# Design review: a nanobody against an MmcQ-like protein

Target, an MmcQ-like protein: MTPQELRAFCLNFNASTEEFPFGPEASVFKVLGKMFALSTLGATPLTVNLKCDPDDAVRLREEHPAIVPGWHMNKRHWNTVTVAELPAPMVRELVEDSYDLVVAGLPKAQRLRLDRP

Starting nanobody: EVQLVESGGGVVQPGGSLRLSCAASGFTFSSYRMSWVRQAPGKGPEWVSSIGRYGAVILYADSVKGRFTISRDNSKNTLYLQMNSLRPEDTALYYCARDARIWRRGYYDYSSQGTLVTVSS

In silico complex, binder last:
């Protein structure tokens, strides 16, 4: 998965926006003001920080060297994923899981507007 | 109505194999992560395996890793568990569960009734 493909996938979610609160090098992808993905798209290796269920995060890290505790984030709920070391379908699934977890923290009216019951 | 109907349970000798199926209806199956859960006699529920909506994120309990394979066919709205090298301690009621859309492990909003798997010599 290329940086351009990762960026496009993150932006394709309903109400997704790209912001640069830490400077132009780091893309923060948000849904209704809440971050669900962070990536320095120009960096090598390409990484993305994603929200994850804490129990899943432990098992994913055990199985995949590409998945480590999130840098500068709540390590229970965030992973740093090295994109090139995983199959593209898996990266997409992890991104969508992160989006859904963030949306789950929104008020019900906002969740329904996002077609996320 | 959301429905999950499992099949494929039975009696098998140690070292044997079984394949469980879970047919889903009443919801967009491809939008949900799915799990298998088992409950042995006299024990609480034990998570066995989970599979993400596209079949790419797959997780196993340590007790079944290397012996069980979870899969799904989104065109048939069906979840599967291939159980190989079965042991007496795998004896349990097995049921499939839909993870809540805002999922944490153990947060299931629907589950099937369960199918009994008995592993005995």
């Amino acid at each position: 998965m290329t940086p351009q493909e990762l960026r496009a996938f993150c932006l394709n979610f309903n109400a997704s926006t790209e912001e640069f609160p830490f400077g132009p090098e780091a893309s923060v992808f948000k849904v209704l003001g809440k971050m669900f993905a962070l990536s320095t798209l120009g960096a090598t290796p390409l990484t993305v920080n994603l929200k994850c269920d804490p129990d899943d995060a432990v098992r994913l890290r055990e199985e995949h060297p590409a998945i480590v505790p999130g840098w500068h984030m709540n390590k229970r709920h965030w992973n740093t994923v090295t994109v090139a070391e995983l199959p593209a379908p898996m990266v997409r699934e992890l991104v969508e899981d992160s989006y859904d977890l963030v949306v789950a923290g929104l008020p019900k009216a906002q969740r329904l507007r996002l077609d996320r019951p | 109505e959301v429905q999950l109907v499992e099949s494929g349970g039975g009696v098998v000798q140690p070292g044997g194999s079984l394949r469980l199926s879970c047919a889903a209806s009443g919801f967009t199956f491809s939008s949900y992560r799915m799990s298998w859960v088992r409950q042995a006699p006299g024990k609480g529920p034990e998570w066995v395996s989970s599979i993400g909506r596209y079949g790419a994120v797959i997780l196993y309990a340590d007790s079944v890793k290397g012996r069980f394979t979870i899969s799904r066919d989104n065109s048939k709205n069906t979840l599967y568990l291939q159980m190989n090298s079965l042991r007496p301690e795998d004896t349990a009621l097995y049921y499939c569960a839909r993870d809540a859309r805002i999922w944490r492990r153990g947060y299931y909003d629907y589950s099937s009734q369960g199918t009994l798997v008995t592993v005995s010599s």

The site is largely helical and acidic. Target D56, E93, E96, D97 and D100 lie alongside a nonpolar patch that includes L60, P89, M90 and L94. Numbering is sequential along each chain and follows no antibody scheme. All structures and binding outcomes here are computed, not measured.

## Trial 1

The starting design, the initial running best, takes G52->H, L59->R and I102->V. Binder L59 rests against target D56 and L60, while G52 grazes target E93 and I102 grazes target D100 and A104.

The predicted binding verdict is much worse. In a different pose, H52 hydrogen-bonds to target E96 and D97, but the other two new residues hardly reach the target. Losing the leucine's packing may contribute.

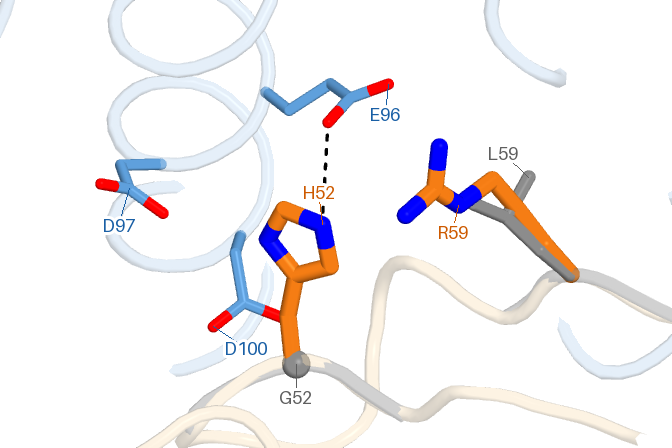
L59->R and G52->H near target E96, D97 and D100, with the old binder overlaid on the new pose (old side chains gray, new orange, target blue). In every panel, a dashed line is a polar contact in that particular model; the text counts only contacts that most of the models share.

## Trial 2

R53->N replaces a binder arginine that forms salt bridges with target E96, D97 and D100.

In silico, this should lower affinity sharply. No reliable pose emerges, probably because a short, neutral side chain leaves that acidic cluster without a countercharge.

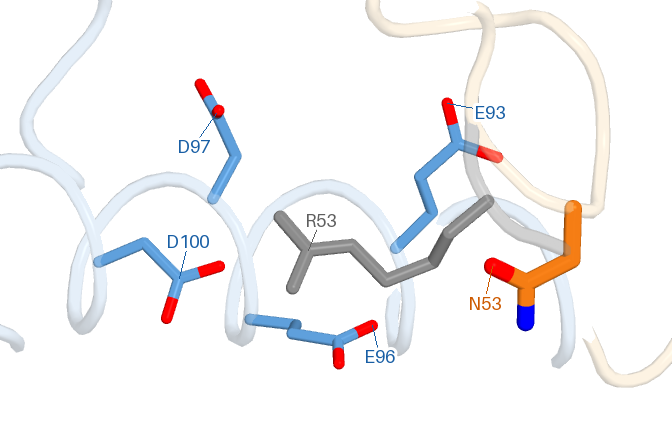
R53->N with target E93, E96, D97 and D100.

## Trial 3

The substitutions are Y54->I, A56->V and R104->W. Binder Y54 hydrogen-bonds to target E93 and E96, A56 sits against target P89 and M90, and R104 skims target D53.

Benchmarked against the running best, the variant ranks far lower for predicted binding. The pose changes, and I54 keeps the backbone bond to target E93 but lacks the one to E96. That loss may matter, though no substitution is isolated.

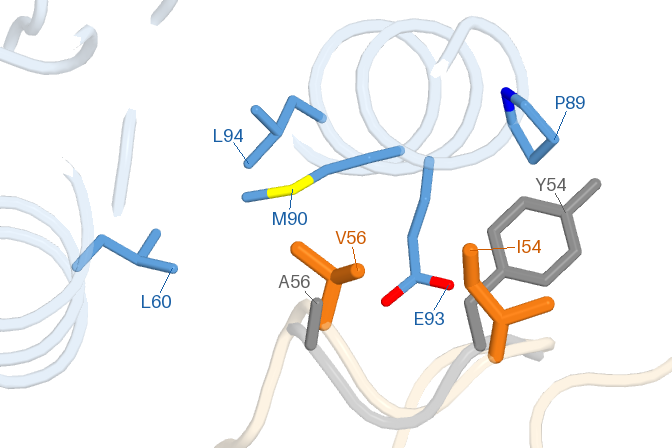
A56->V and Y54->I near target P89, M90, E93 and L94, with the old binder overlaid on the new pose.

## Trial 4

R53->T, Y54->P and R105->L come together. Binder R53 and Y54 both engage target E96, while R105 has no steady partner.

The computed verdict is much weaker binding, with no dependable pose. Threonine cannot replace the salt bridges, and proline may distort the backbone that meets target E93.

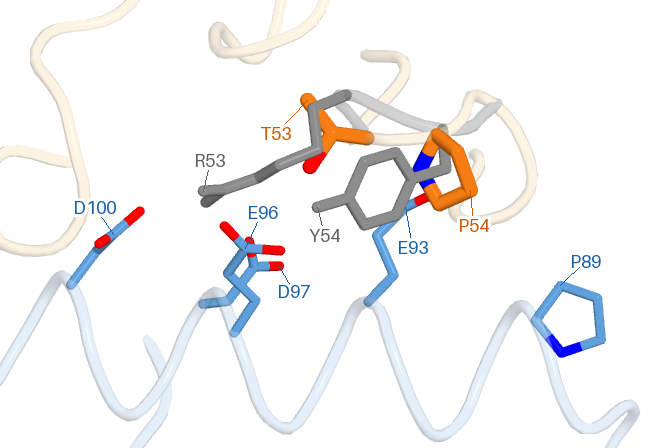
R53->T and Y54->P on the earlier pose, near target E93, E96, D97 and D100.

## Trial 5

R33->E reverses the charge of a binder residue salt-bridged to target D56.

Modelled affinity falls steeply. The pose shifts, and E33 finds no lasting contact. A carboxylate here is probably repelled by the acidic surface.

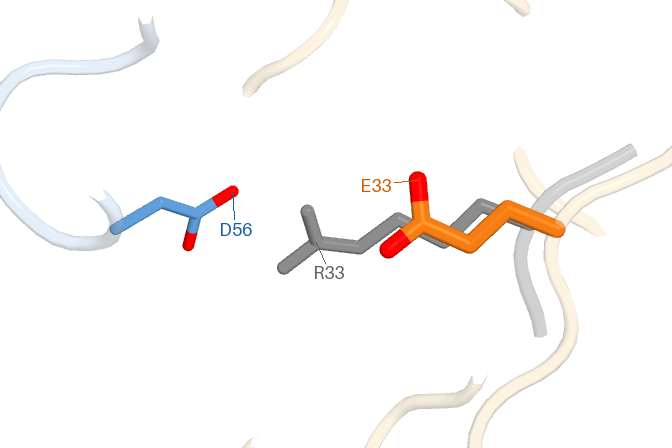
R33->E with target D56.

## Trial 6

The binder takes G52->R, R53->M and R104->Y. R53 pairs with the target's acidic cluster, whereas G52 and R104 only brush target E93 and D53, respectively.

The variant ranks about level for predicted binding and is not carried forward. In a different pose, R52 forms salt bridges with target E96, D97 and D100, M53 makes a backbone hydrogen bond to target E93, and Y104 meets target R111. A neighbouring position can apparently supply the positive charge.

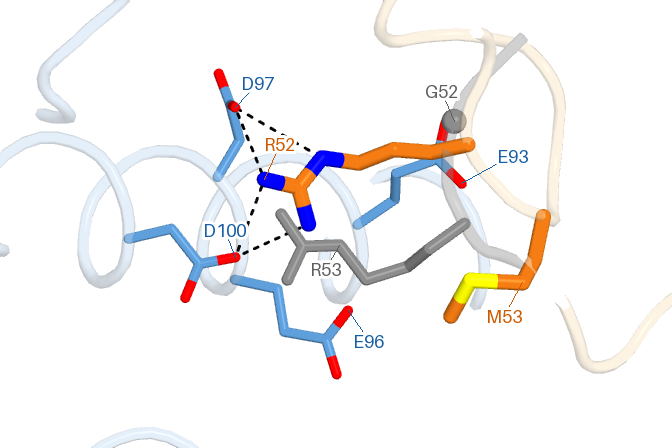
R53->M and G52->R with target E93, E96, D97 and D100.

## Trial 7

This trial combines Y54->R, G55->S and R105->V. Binder Y54 and G55 make backbone hydrogen bonds to target E93, and R105 has no stable contact.

The verdict on predicted binding is a large decline, and the pose is uncertain. Changing the tyrosine and the flexible glycine may disturb how the loop fits around target E93.

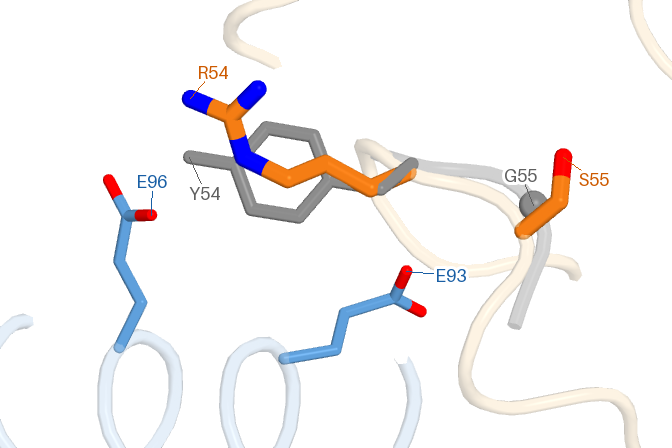
Y54->R and G55->S on the earlier pose, near target E93 and E96.

## Trial 8

R101->A shortens a binder arginine that lies against target R116 despite their like charges.

In silico, affinity should drop substantially. The binder docks differently, with A101 just reaching target E93. Removing a repulsion would seem helpful, so the contacts do not readily explain this result.

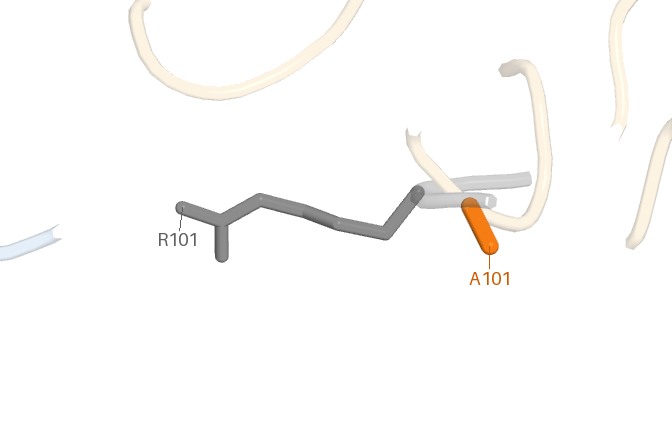
R101->A, with the old binder overlaid on the new pose and no target residue close enough to draw.

## Trial 9

V57->E replaces a binder valine that nestles against target E93 and L94 and makes a backbone hydrogen bond to E93.

Against the running best, predicted binding ranks far lower, without a trustworthy pose. Glutamate likely suits neither the target's nonpolar leucine nor the negative charge beside it.

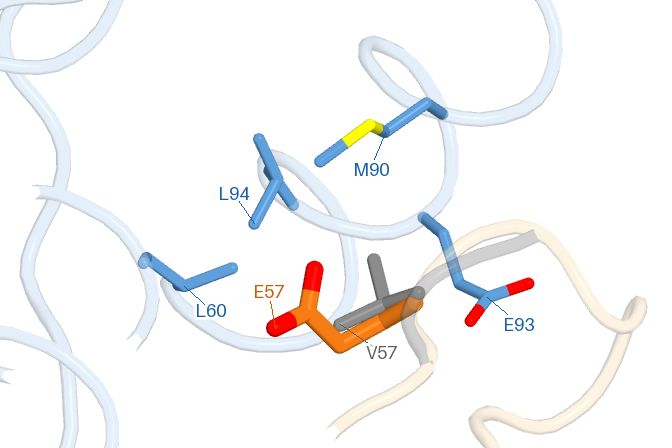
V57->E on the earlier pose, near target L60, M90, E93 and L94.

## Trial 10

The substitutions are Y54->R, G55->A and I102->L. Binder Y54 and G55 hold target E93, while I102 lightly touches target D100 and A104.

The computed binding verdict is far worse, and no pose is convincing. As in trial 7, the loop's fit may suffer, but the effects of positions 54 and 55 cannot be separated.

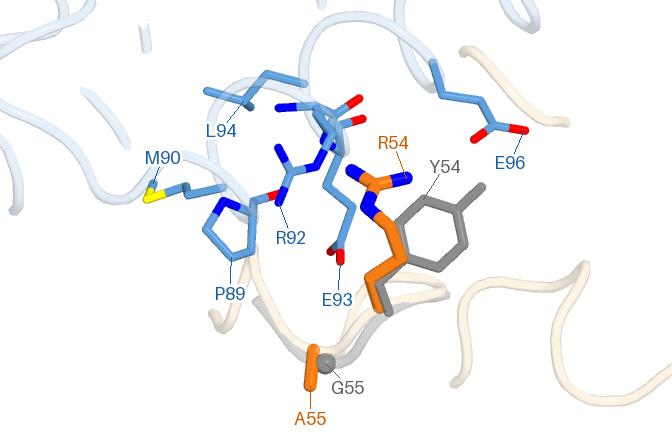
Y54->R and G55->A on the earlier pose, near target P89, R92, E93 and E96.

## Trial 11

The binder takes Y32->W, G52->Y and A56->W. Y32 has no steady partner, G52 grazes target E93, and A56 lies against target P89 and M90.

In silico, the combination should raise affinity, and it becomes the running best. W32 reaches target P117. Y52 hydrogen-bonds to target D56 and rests on E93 and D97, while W56 extends its position's contacts to target P87. Binder R101 also gains a salt bridge with target D97. The larger rings plausibly fill unused space, though this trial cannot apportion the credit.

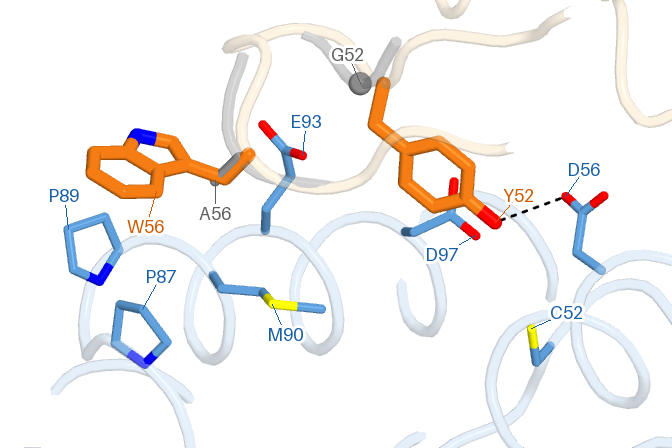
A56->W and G52->Y with target D56, P87, P89, M90, E93 and D97.

## Trial 12

The reversions W32->Y and W56->A accompany V57->I. Binder W32 touches target P117, W56 covers target P87, P89 and M90, and V57 meets target L60, M90, E93 and L94.

Benchmarked against the new running best, the variant ranks lower for predicted binding. Y32 scarcely reaches target P117, A56 loses target P87, and I57 loses target L60. Binder G55 also gives up its backbone bond to target E93, while R53 gains one. Reduced nonpolar contact is a likely cause.

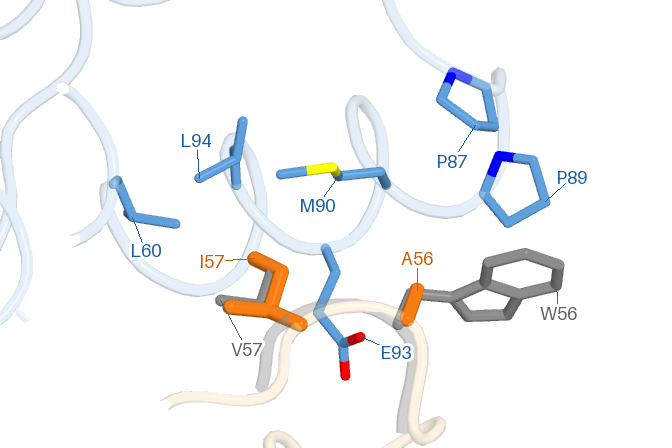
V57->I and W56->A with target L60, P87, P89, M90, E93 and L94.

## Trial 13

Y54->F, G55->R and L59->F come together. Binder Y54 hydrogen-bonds to target E96 and, like G55, to E93, while L59 contacts target D56, R59 and L60.

The predicted verdict is much poorer binding, with no reliable pose. The missing hydroxyl at 54 or the added bulk at 55 or 59 could be responsible.

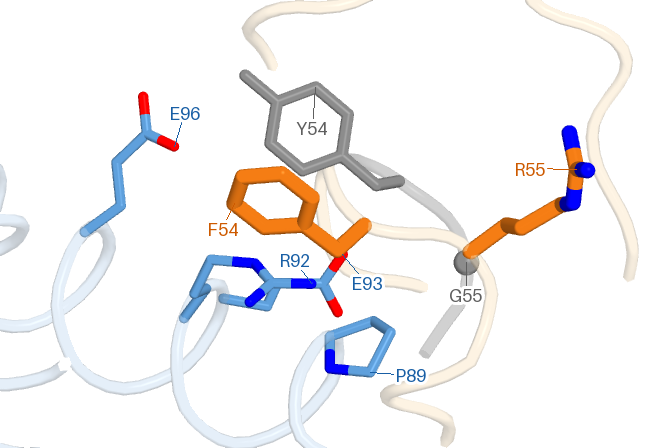
Y54->F and G55->R on the earlier pose, near target P89, R92, E93 and E96.

## Trial 14

R33->P replaces the binder arginine paired with target D56.

Modelled affinity rises, making this the running best. P33 only brushes target D97, binder R53 gains packing against that residue, and binder V57 loses its packing against target E93. The salt bridge appears dispensable, which supports repulsion as the problem in trial 5. Proline may favor a useful loop shape, but the contacts do not establish why it helps.

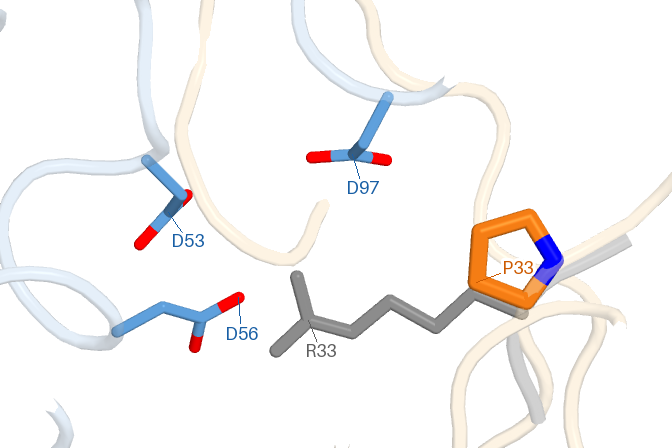
R33->P with target D53, D56 and D97.

## Trial 15

Y52->G removes a binder ring that hydrogen-bonds to target D56 and lies across D56, E93 and D97.

Compared with the running best, the reversion ranks far lower for predicted binding and has no dependable pose. This single change isolates Y52, which probably anchors the loop through its packing and hydrogen bond.

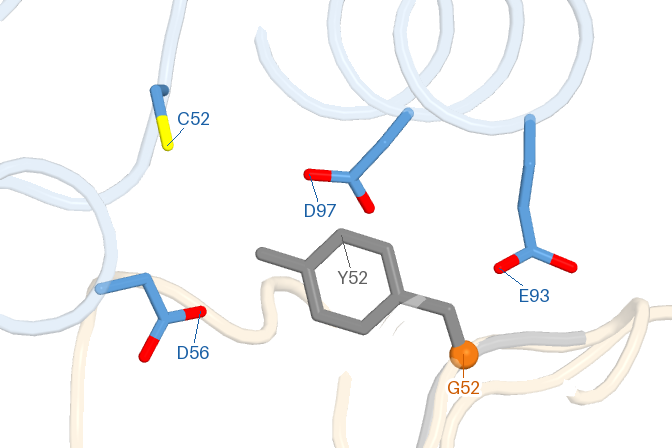
Y52->G on the earlier pose, near target C52, D56, E93 and D97.

## Trial 16

W56->G removes the binder ring covering target P87, P89 and M90.

The computed binding verdict is worse. G56 keeps the backbone bond to target E93, and binder R53 gains one, but the ring's packing disappears. Backbone bonding apparently cannot make up for that nonpolar contact.

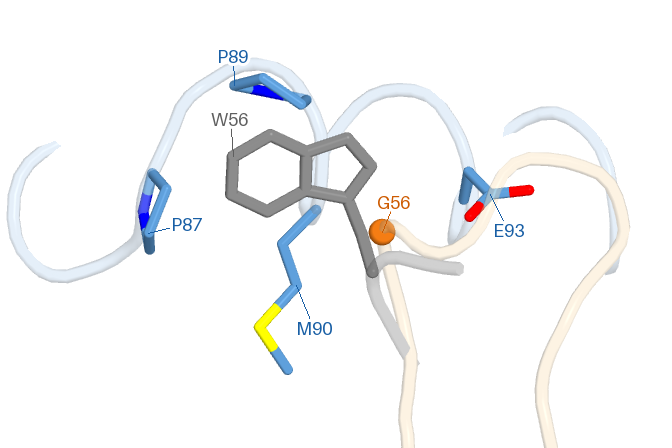
W56->G with target P87, P89, M90 and E93.

## What the target wants

The overall best comes from trial 14. It carries Y32->W, R33->P, G52->Y and A56->W, has a confidently modelled interface, and ranks far above the start for predicted binding.

Final nanobody: EVQLVESGGGVVQPGGSLRLSCAASGFTFSSWPMSWVRQAPGKGPEWVSSIYRYGWVILYADSVKGRFTISRDNSKNTLYLQMNSLRPEDTALYYCARDARIWRRGYYDYSSQGTLVTVSS

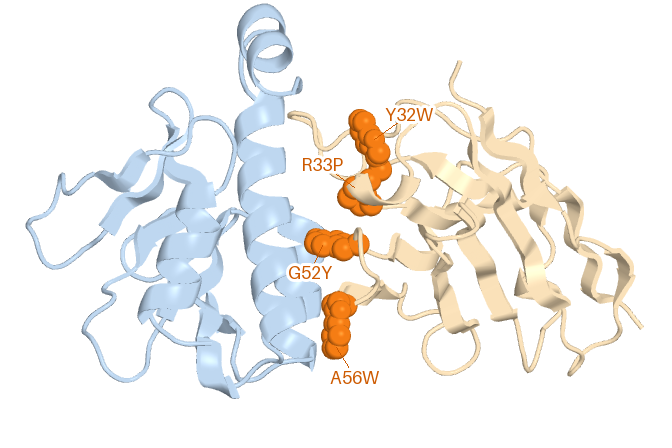
The final complex, with the target pale blue, the binder pale orange and the substituted side chains as orange spheres.

The predictions favor an interface built on binder positions 52 to 57. They call for tyrosine at 52 against target D56, E93 and D97, and for an arginine, here R53, facing target E96, D97 and D100. Binder residues 54 to 57 hold target E93 through backbone hydrogen bonds. Y54 and G55 are best retained, although neither is tested alone. A broad ring at 56 and a nonpolar side chain at 57 suit the target patch of P87, P89, M90 and L94.

Around this core, the predictions favor proline at binder position 33 and arginine at 101, which in the final model pairs with target D56 and D97. The separate contributions of binder W32 and L59 remain unresolved. The predictions argue against glutamate at 33 or 57, glycine at 52 or 56, and removing R53 without supplying a positive charge nearby.